Mutating an Antibody Fv Against Cas2

The target is the CRISPR-associated endoribonuclease Cas2 from Thermoprotei.

Target sequence: MFLITNIIKVKSIKNIVKKYLVVYDITDDKVRLKVSSILKDSGGTRIQYSAFILEVDEDILNEILLRIRRIIGSEKGKVVAIPLCKRDYERMITILHNYYLPREDEVVI

Starting Fv, numbered sequentially along each chain: VH: QVQLKESGPGLVAPSQSLSITCTVSGFSLRSNAVNWVRQPPGKGLEWLGMIFSARTTYYNSALKSRLSISKDNSKSQVFLKMNSLHTDDTARYYCAREGDIPLDYWGQGTTLTVSS VL: DIQMTQSPASLSASVGETVTITCRASGNSKSPLAWYQQKQGKSPQLLVYYASQLADGVPSRFSGSGSGTQYSLKINSLQPEDFGSYYCQHPDEYSTTFGGGTKLEIK

Folding the sequences together gives this model.
């Protein structure tokens, strides 16, 4: 259990950058590729084939989600964006076995 | 409770500039995009452009050199500017909300007449 | 930009008839398509989004269908309030295109 040593009075603060875990499950290959391209082009860090970490403020996140909504349209799919506080992100647990993420110039379907 | 209302000059001379304000209520410009659409008398709908929550803008490619869209989140206002007006720009101008559902709420529109 | 071909441009029909309006997108697109109704002197109103979802308050006699490049709006059992203009709308990643419109008139 962490204690915040300085209590921060939070007003409606614009432009606070946060980490977001974005995961998606999209059936159509072309739509899935476009969604991953949006996340990559927005500065997202891929952590799995269909999962990214974004470090953006809320306005930018909302814009990314709207662009993804336009691309998915009526296709079958789901996108989940989860805000992560610094502590939860630092506690990420990873298990790797013969798993290799694509290179930046590689097409992921 | 979602509302959009356009306000503009009504009549403008050719070669001058247009400035129209869309005032919104019942939703946030920080989580929704706003689109601009016009309709010349007796004709169809023509998309002009849009502004996203983080201020990224996109424009109709045929009009891009003359258009500018901006917003003021604190005033709940979106602005459309168009330069070098022609009589062909005479139309009713609308703003419309885009969120999870596309263009689900429209303003009543404001008429622009470009005439000497 | 994607071109939208909407047909017919005008249509005359009687109350109680069933009509179909179509839109075809240029190229092979899977983008969502929306349908709007505009009564004379009024703002457009959303009828259908994502090809087949009815907007709130839209009567069940309206239905949208289609996929890929070809989409349809069907109006069963026309009512007097259904006369007006209809537009399809195709958004892509960076723009939006409307069809040319269909004027639905009472016969």
């Amino acid at each position: 259990m962490f204690l915040i040593t300085n209590i921060i009075k939070v007003k409606s603060i614009k432009n606070i950058v946060k980490k977001y875990l974005v995961v998606y499950d999209i059936t159509d290959d072309k739509v899935r590729l476009k969604v991953s391209s949006i996340l990559k082009d927005s500065g997202g860090t891929r952590i799995q084939y269909s999962a990214f970490i974004l470090e953006v403020d809320e306005d930018i996140l909302n814009e990314i989600l709207l662009r993804i909504r336009r691309i998915i349209g009526s296709e079958k799919g789901k996108v989940v964006a989860i805000p992560l506080c610094k502590r939860d992100y630092e506690r990420m647990i990873t298990i790797l076995h013969n798993y290799y993420l694509p290179r930046e110039d590689e097409v992921v379907i | 409770q979602v509302q959009l209302k356009e306000s503009g000059p009504g009549l403008v001379a050719p070669s001058q500039s247009l400035s129209i304000t869309c005032t919104v209520s019942g939703f946030s410009l920080r989580s929704n995009a706003v689109n601009w659409v016009r309709q010349p008398p007796g004709k169809g709908l023509e998309w002009l452009g849009m502004i996203f929550s983080a201020r990224t803008t996109y424009y109709n490619s045929a009009l891009k050199s003359r258009l500018s869209i901006s917003k003021d989140n604190s005033k709940s206002q979106v602005f459309l500017k168009m330069n070098s007006l022609h009589t062909d720009d005479t139309a009713r101008y609308y703003c419309a909300r885009e969120g999870d559902i596309p263009l689900d709420y429209w303003g009543q529109g404001t008429t622009l007449t470009v005439s000497s | 930009d994607i071109q939208m071909t909407q047909s017919p441009a005008s249509l005359s029909a009687s109350v109680g008839e069933t009509v179909t309006i179509t839109c075809r997108a240029s190229g092979n697109s899977k983008s969502p398509l929306a349908w709007y109704q505009q009564k004379q002197g009024k703002s457009p109103q959303l009828l259908v989004y994502y090809a087949s979802q009815l907007a709130d308050g839209v009567p069940s006699r309206f239905s949208g269908s289609g996929s890929g490049t070809q989409y349809s709006l069907k109006i069963n059992s026309l009512q007097p309030e259904d006369f007006g203009s209809y537009y399809c709308q195709h958004p892509d990643e960076y723009s939006t295109t409307f069809g040319g419109g269909t004027k639905l008139e009472i016969k």

All structures and binding effects described here are inferred by computation, and none has been measured.

The first mutant changes heavy-chain Ser31 to Arg, light-chain Tyr50 to Ala and light-chain Ser95 to Asp. Ser31 grazes target Asn62, Tyr50 hydrogen-bonds to target Arg69 and lies against Gly73 and Ser74, and the Ser95 backbone bonds to target Arg70. Predicted engagement with the target remains steady, so the starting design stays the running best. Arg31 forms a salt bridge with target Glu58, Asp95 keeps the backbone bond, and Ala50 loses the hold on Arg69. Gain and loss may cancel, or neither may matter much.

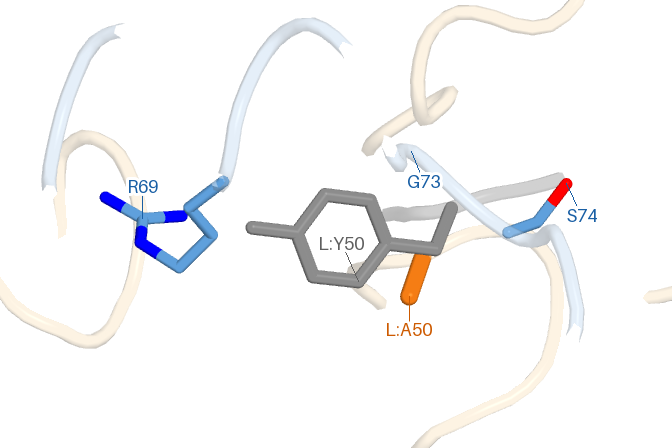
Light-chain Tyr50 to Ala beside target Arg69, Gly73 and Ser74, with the old side chain gray, the new one orange and target residues blue. These views use one predicted model apiece and draw its polar contacts as dashes; the description keeps to bonds found in a majority of the models.

The next mutant changes only light-chain Tyr50 to Leu, replacing the ring that meets target Arg69, Gly73 and Ser74. The predicted effect on binding is negligible. Leu50 merely brushes Gly73, while new bonds form elsewhere, to target Glu63 and Glu75. The tyrosine appears dispensable despite its contacts.

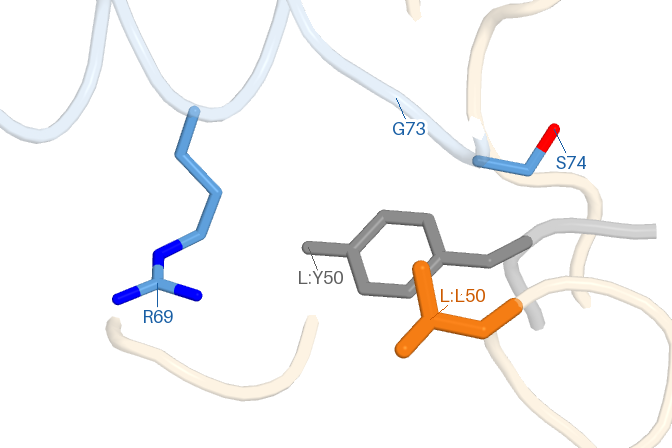
Light-chain Tyr50 to Leu, with target Arg69, Gly73 and Ser74.

Light-chain Asp92, whose backbone bonds to target Arg70, is changed to Tyr. The modelled affinity is lower. The backbone bond survives, but light-chain Thr96 loses its hydrogen bond to Arg70, so the ring may disturb the surrounding loop.

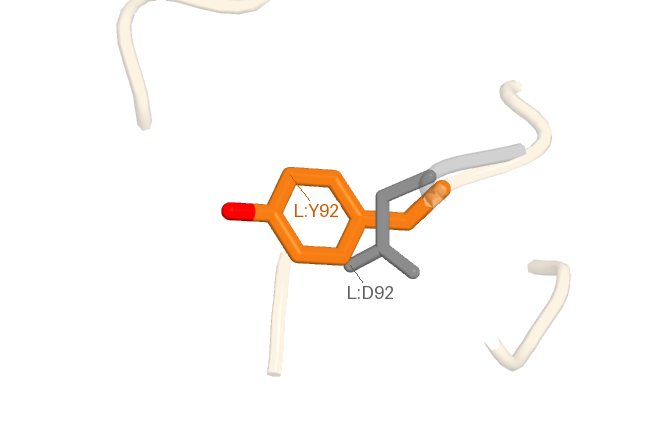
Light-chain Asp92 to Tyr, with no target residue near enough to draw.

Heavy-chain Ser31 to Gly is combined with light-chain Lys30 to Leu and Tyr50 to Asp. Ser31 lies at the edge of target Asn62, Lys30 pairs with target Asp28, and Tyr50 holds target Arg69. Predicted engagement fades. Leu30 meets target Lys34 and Ile71, and Asp50 forms a salt bridge with Arg69, but the Asp28 pairing and the bond from light-chain Thr96 to target Arg70 disappear. These losses may outweigh the gains, though no single mutation can be blamed.

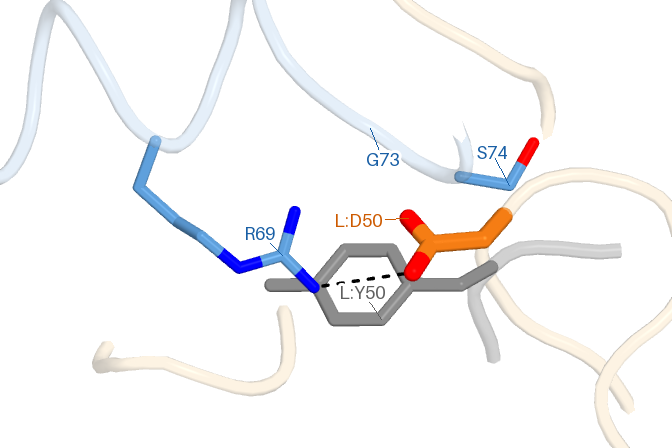
Light-chain Tyr50 to Asp, with target Arg69, Gly73 and Ser74.

Another mutant changes heavy-chain Ser31 to Tyr, heavy-chain Asn32 to Val and light-chain Pro32 to Gln. Ser31 grazes target Asn62, Asn32 has no stable contact, and Pro32 rests on target Gly73. The computed effect on binding is strongly unfavorable. Yet Tyr31 bonds to target Glu58, Val32 brushes target Leu66, and Gln32 still meets Gly73. The contacts do not explain the drop.

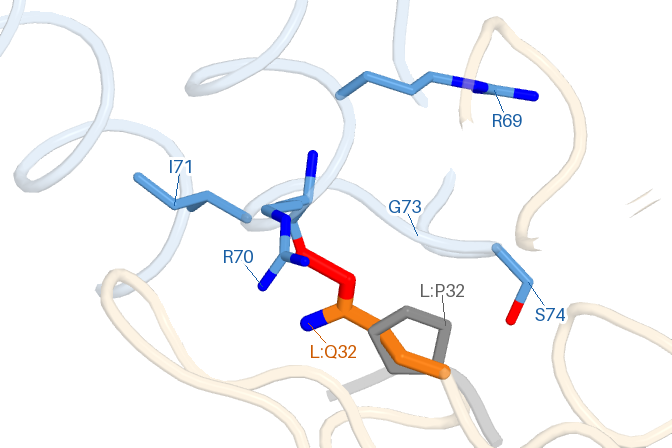
Light-chain Pro32 to Gln, with target Arg69, Arg70, Ile71, Gly73 and Ser74.

Heavy-chain Ala33 to Asp and Ala54 to Tyr are paired with light-chain Pro91 to Tyr. Ala33 and Pro91 lightly touch target Leu66 and Arg70, respectively, while Ala54 sits against target Asp59, Ile60 and Glu63. The predicted affinity is much lower, and the complex cannot be modelled reliably. Crowding by either tyrosine, or a charge beside the hydrophobic Leu66, could be responsible.

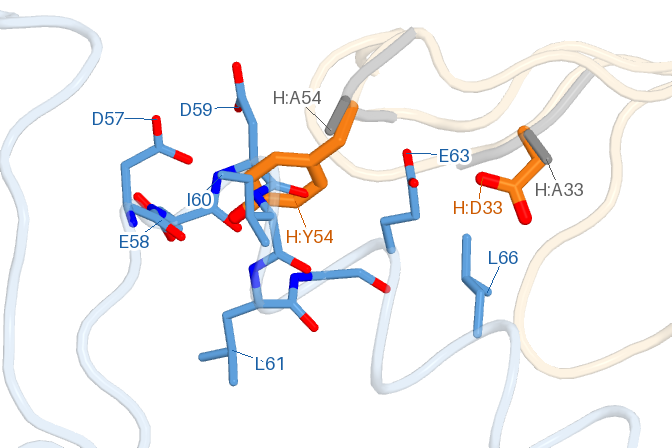
Heavy-chain Ala54 to Tyr and Ala33 to Asp, laid onto the earlier design's pose, with target residues Asp57 through Glu63 and Leu66.

The following mutant changes heavy-chain Ala33 to Gly, light-chain Pro32 to Lys and light-chain Thr96 to Tyr. The original residues respectively skim target Leu66, rest on Gly73 and bond to Arg70. Predicted engagement fades sharply, leaving no dependable binding orientation. Large side chains may fit poorly around Arg70, and lysine may be repelled by it, but the causes cannot be separated.

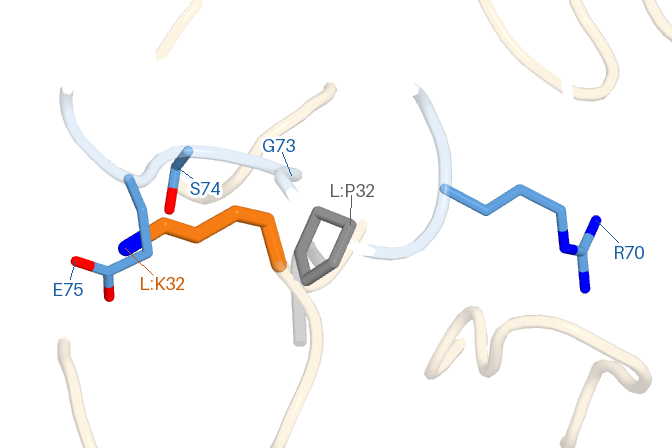
Light-chain Pro32 to Lys, laid onto the earlier design's pose, with target Arg70, Gly73, Ser74 and Glu75.

Heavy-chain Asp100, which forms a salt bridge with target Arg69, is changed to Phe. The predicted effect on binding is favorable, and this mutant becomes the running best. Phe100 lies against target Leu65, Leu66 and Arg69, and light-chain Pro91 now presses on target Arg70. Covering the leucines with a hydrophobic ring probably yields more than the salt bridge did, since exposed charges already interact well with water.

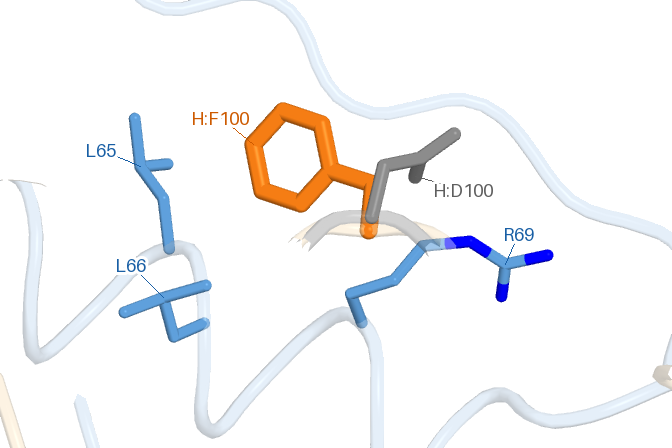
Heavy-chain Asp100 to Phe, with target Leu65, Leu66 and Arg69.

With Phe100 in place, heavy-chain Glu98, the salt-bridge partner of target Arg70, is changed to Gln. The computed affinity is lower. Gln98 has nearly the same shape and still hydrogen-bonds to Arg70, so the missing charge is the likely cause. Unlike Arg69, this arginine seems to benefit from an acidic partner.

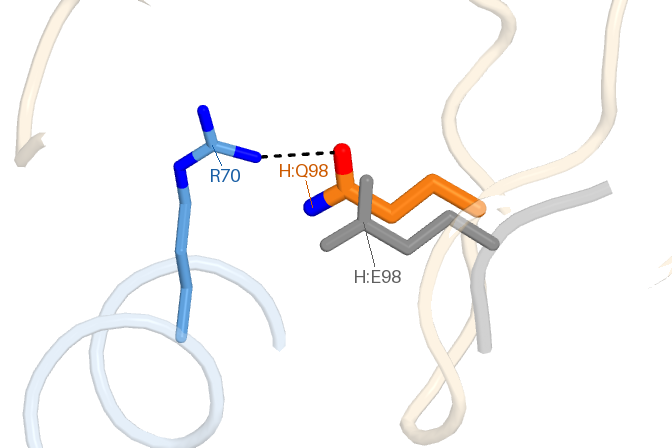
Heavy-chain Glu98 to Gln, with target Arg70.

Heavy-chain Ala54 to Gly and Tyr58 to Glu are combined with light-chain Ser31 to Gly. Ala54 contacts target Asp59, Ile60 and Glu63, Tyr58 skims target Arg67, and Ser31 has no lasting contact. Predicted engagement intensifies, and all three mutations enter the running best. Gly54 keeps a backbone bond to Glu63 and adds one to the Asp59 backbone. Glu58 makes no stable contact, and Gly31 brushes target Gly73 and Ser74. Removing the methyl group at 54 may let the loop approach the target helix more closely, although its share of the gain is not isolated.

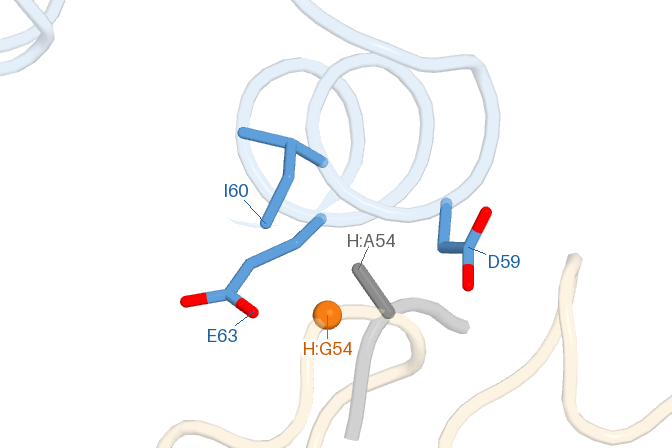
Heavy-chain Ala54 to Gly, with target Asp59, Ile60 and Glu63.

The next mutant changes heavy-chain Gly54 to Leu, heavy-chain Glu98 to Asp and light-chain Gly31 to Thr. Gly54 bonds to target Asp59 and Glu63, Glu98 meets target Leu66 and Arg70, and Gly31 grazes target Gly73 and Ser74. The predicted effect on binding is severely unfavorable, and no trustworthy complex emerges. Leucine may obstruct the backbone approach, and the shorter aspartate may fall short of Arg70.

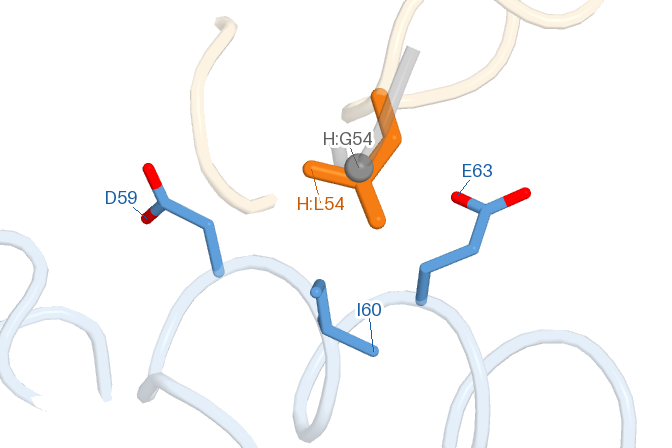
Heavy-chain Gly54 to Leu, with target Asp59, Ile60 and Glu63.

Heavy-chain Glu98 to Tyr is joined by light-chain Lys30 to Val and Pro91 to Asp. Glu98 and Pro91 both contact target Arg70, while Lys30 pairs with target Asp28 and touches Glu75. The modelled affinity is about the same, and the running best stands. Tyr98 lies against target Leu66 and Arg70, Asp91 against Arg70, and Val30 against target Val31 and Lys34. Heavy-chain Glu58 takes up a salt bridge with Arg70, which may explain why losing the charge at 98 is tolerated here.

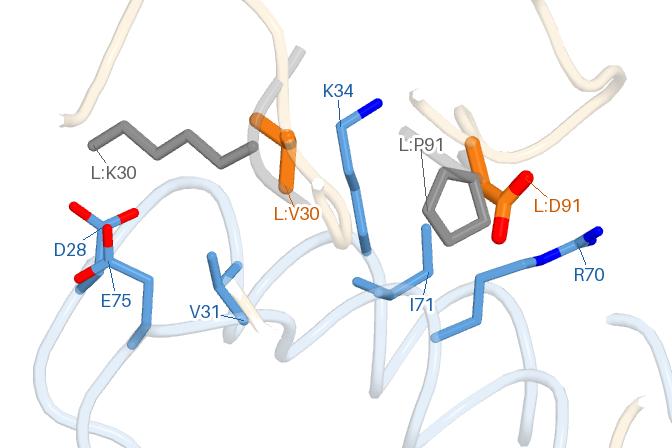
Light-chain Lys30 to Val and Pro91 to Asp, with target Asp28, Val31, Lys34, Arg70, Ile71 and Glu75.

Light-chain Gln53, which has no persistent target contact, is changed to Trp. Predicted engagement remains steady. The tryptophan finds no lasting partner either, so its large hydrophobic surface apparently goes unused.

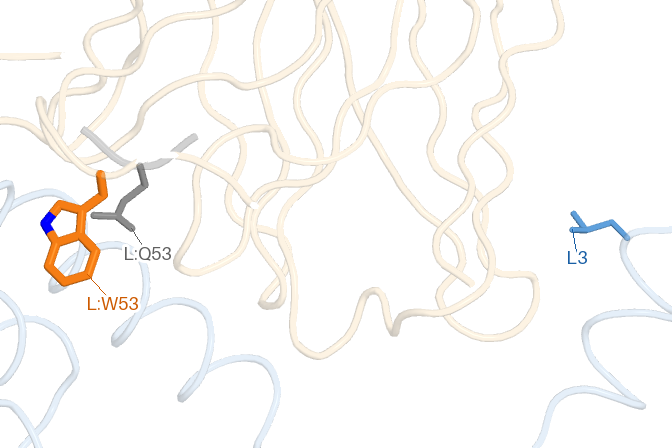
Light-chain Gln53 to Trp, with target Leu3.

Heavy-chain Phe52, which spans target Glu63, Leu66 and Arg67, is changed to Ile. The computed effect on binding is unfavorable. Ile52 retains Glu63 and Leu66 but no longer reaches Arg67. Hydrophobicity alone seems insufficient where a broad ring can cover adjacent helical turns.

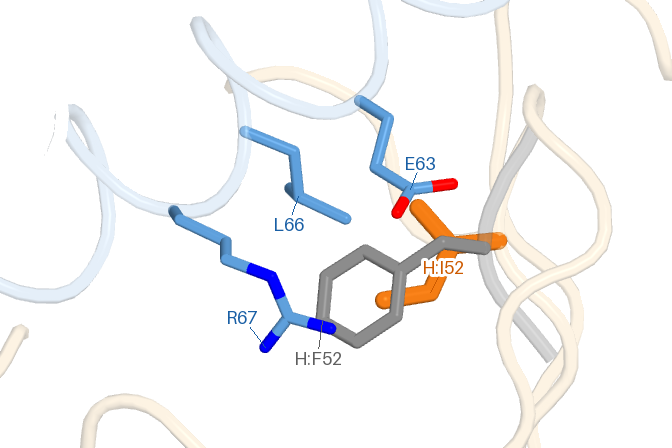
Heavy-chain Phe52 to Ile, with target Glu63, Leu66 and Arg67.

A heavy-chain triple mutant changes Asn35 to Tyr, Gly54 to Leu and Phe100 to Tyr. Asn35 just reaches target Arg70, Gly54 bonds to target Asp59 and Glu63, and Phe100 covers target Leu65, Leu66 and Arg69. The predicted affinity is far lower, with no reliable placement on the target. Bulk at 54 is again a suspect, so the result says little about either tyrosine alone.

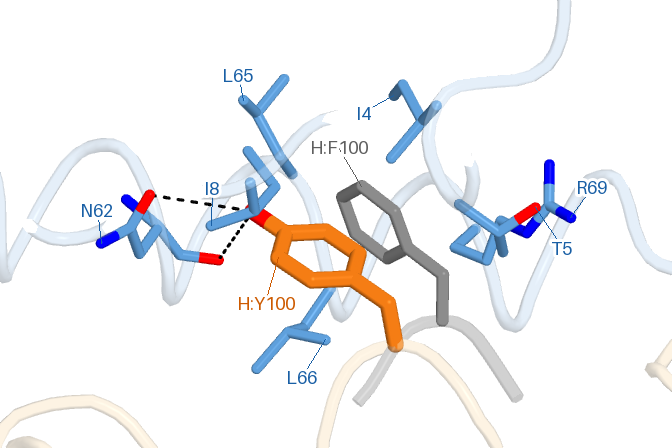
Heavy-chain Phe100 to Tyr, with target Ile4, Thr5, Ile8, Asn62, Leu65, Leu66 and Arg69.

Heavy-chain Ala33 to Pro and Phe52 to Leu are combined with light-chain Ser95 to Lys. Ala33 skims target Leu66, Phe52 spans target Glu63, Leu66 and Arg67, and the Ser95 backbone bonds to target Arg70. Predicted engagement fades greatly. Pro33 presses on Leu66 and Lys95 keeps the backbone bond, but Leu52, like isoleucine, misses Arg67. The bonds from heavy-chain Gly54 to target Asp59 and from light-chain Thr96 to Arg70 also vanish, suggesting a disturbance across several loops.

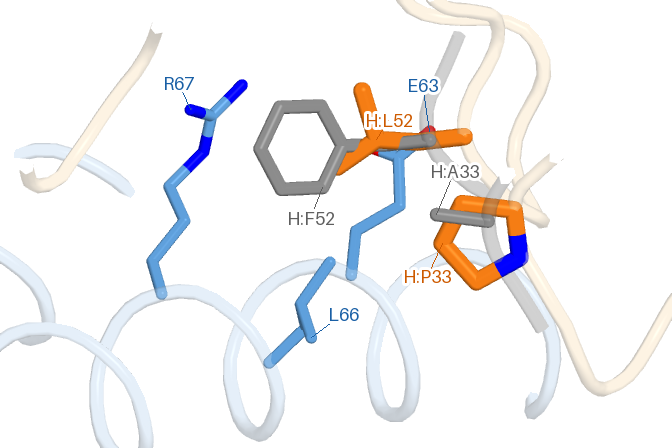
Heavy-chain Phe52 to Leu and Ala33 to Pro, with target Glu63, Leu66 and Arg67.

Light-chain Asp92 to Tyr is now tested in the current running best, where the Asp92 backbone still bonds to target Arg70. The predicted effect on binding is essentially neutral. Tyr92 has no stable contact, and light-chain Thr96 again releases Arg70. That loss cannot by itself explain the earlier penalty, and the cost of this mutation seems to depend on the rest of the interface.

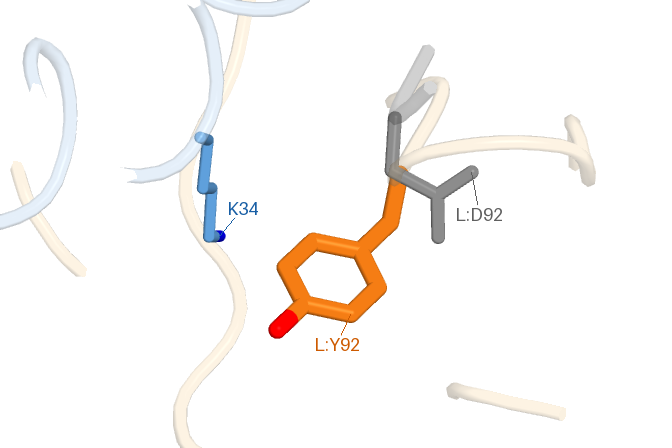
Light-chain Asp92 to Tyr, with target Lys34.

Heavy-chain Thr56 to Gly is combined with light-chain Lys30 to Tyr and Pro32 to Ser. Thr56 bonds to target Glu63 through side chain and backbone, Lys30 meets target Asp28 and Glu75, and Pro32 rests on target Arg70 and Gly73. The modelled affinity is higher, making this the running best. Gly56 keeps the backbone bond. Tyr30 lies against target Val31 and Glu75 and bonds backbone to backbone with Ser74, while Ser32 bonds to the Arg70 backbone. The light-chain loop may fit the end of the helix better, though the mutations share the credit.

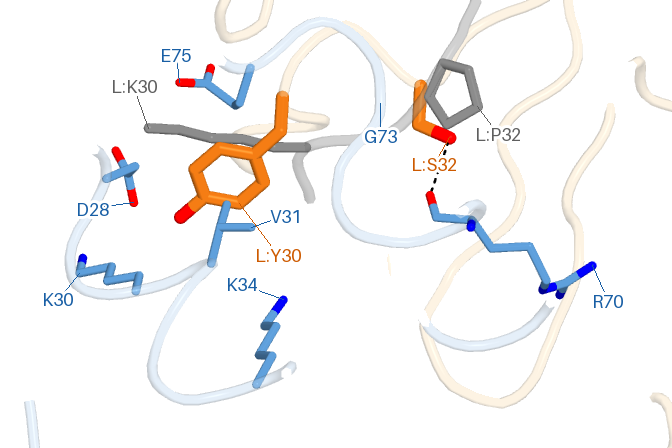
Light-chain Lys30 to Tyr and Pro32 to Ser, with target Asp28, Lys30, Val31, Lys34, Arg70, Gly73 and Glu75.

This mutant is the best overall, and is predicted to bind far better than the starting design, with a confidently modelled interface. It carries forward heavy-chain Gly54, Gly56, Glu58 and Phe100, and light-chain Tyr30, Gly31 and Ser32. Here heavy-chain Glu58 forms a salt bridge with target Arg67.

Final sequence: VH: QVQLKESGPGLVAPSQSLSITCTVSGFSLRSNAVNWVRQPPGKGLEWLGMIFSGRGTEYNSALKSRLSISKDNSKSQVFLKMNSLHTDDTARYYCAREGFIPLDYWGQGTTLTVSS VL: DIQMTQSPASLSASVGETVTITCRASGNSYGSLAWYQQKQGKSPQLLVYYASQLADGVPSRFSGSGSGTQYSLKINSLQPEDFGSYYCQHPDEYSTTFGGGTKLEIK

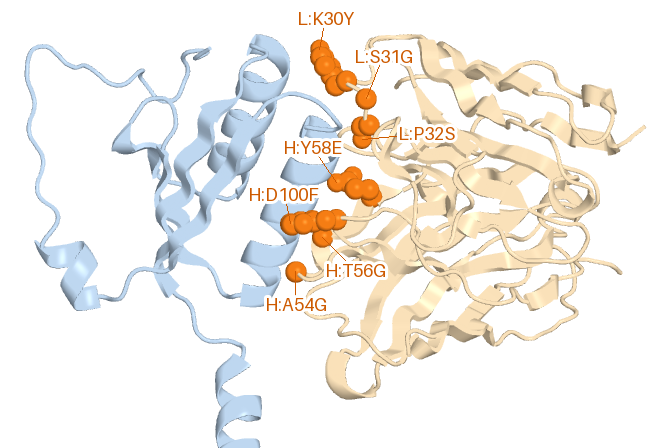
The final complex, with the target pale blue, the binder pale orange and side chains that differ from the start as orange spheres.

The predictions favor a binder that follows the target helix from Asp59 to Ile71. Its hydrophobic stretch around Leu66 suits phenylalanine at heavy-chain 52 and 100. Target Arg70 favors an acidic partner, supplied by heavy-chain Glu98, and is ringed by hydrogen bonds from light-chain 92, 95 and 96. Near target Asp59 and Glu63, the best design pairs heavy-chain Arg30 with Asp59 and uses glycines at heavy-chain 54 and 56 for backbone bonding. At the other end it uses an aromatic residue at light-chain 30 and small residues at 31 and 32, all introduced in combination with other mutations.

The predictions discourage aliphatic replacements for heavy-chain Phe52 and leaving target Arg70 without an acidic partner. Less certainly, because the evidence comes from combined mutants, they discourage bulk at heavy-chain 54, long side chains at light-chain 32 and changes to heavy-chain Ala33. A salt bridge to target Arg69 appears less valuable than covering the leucines beside it.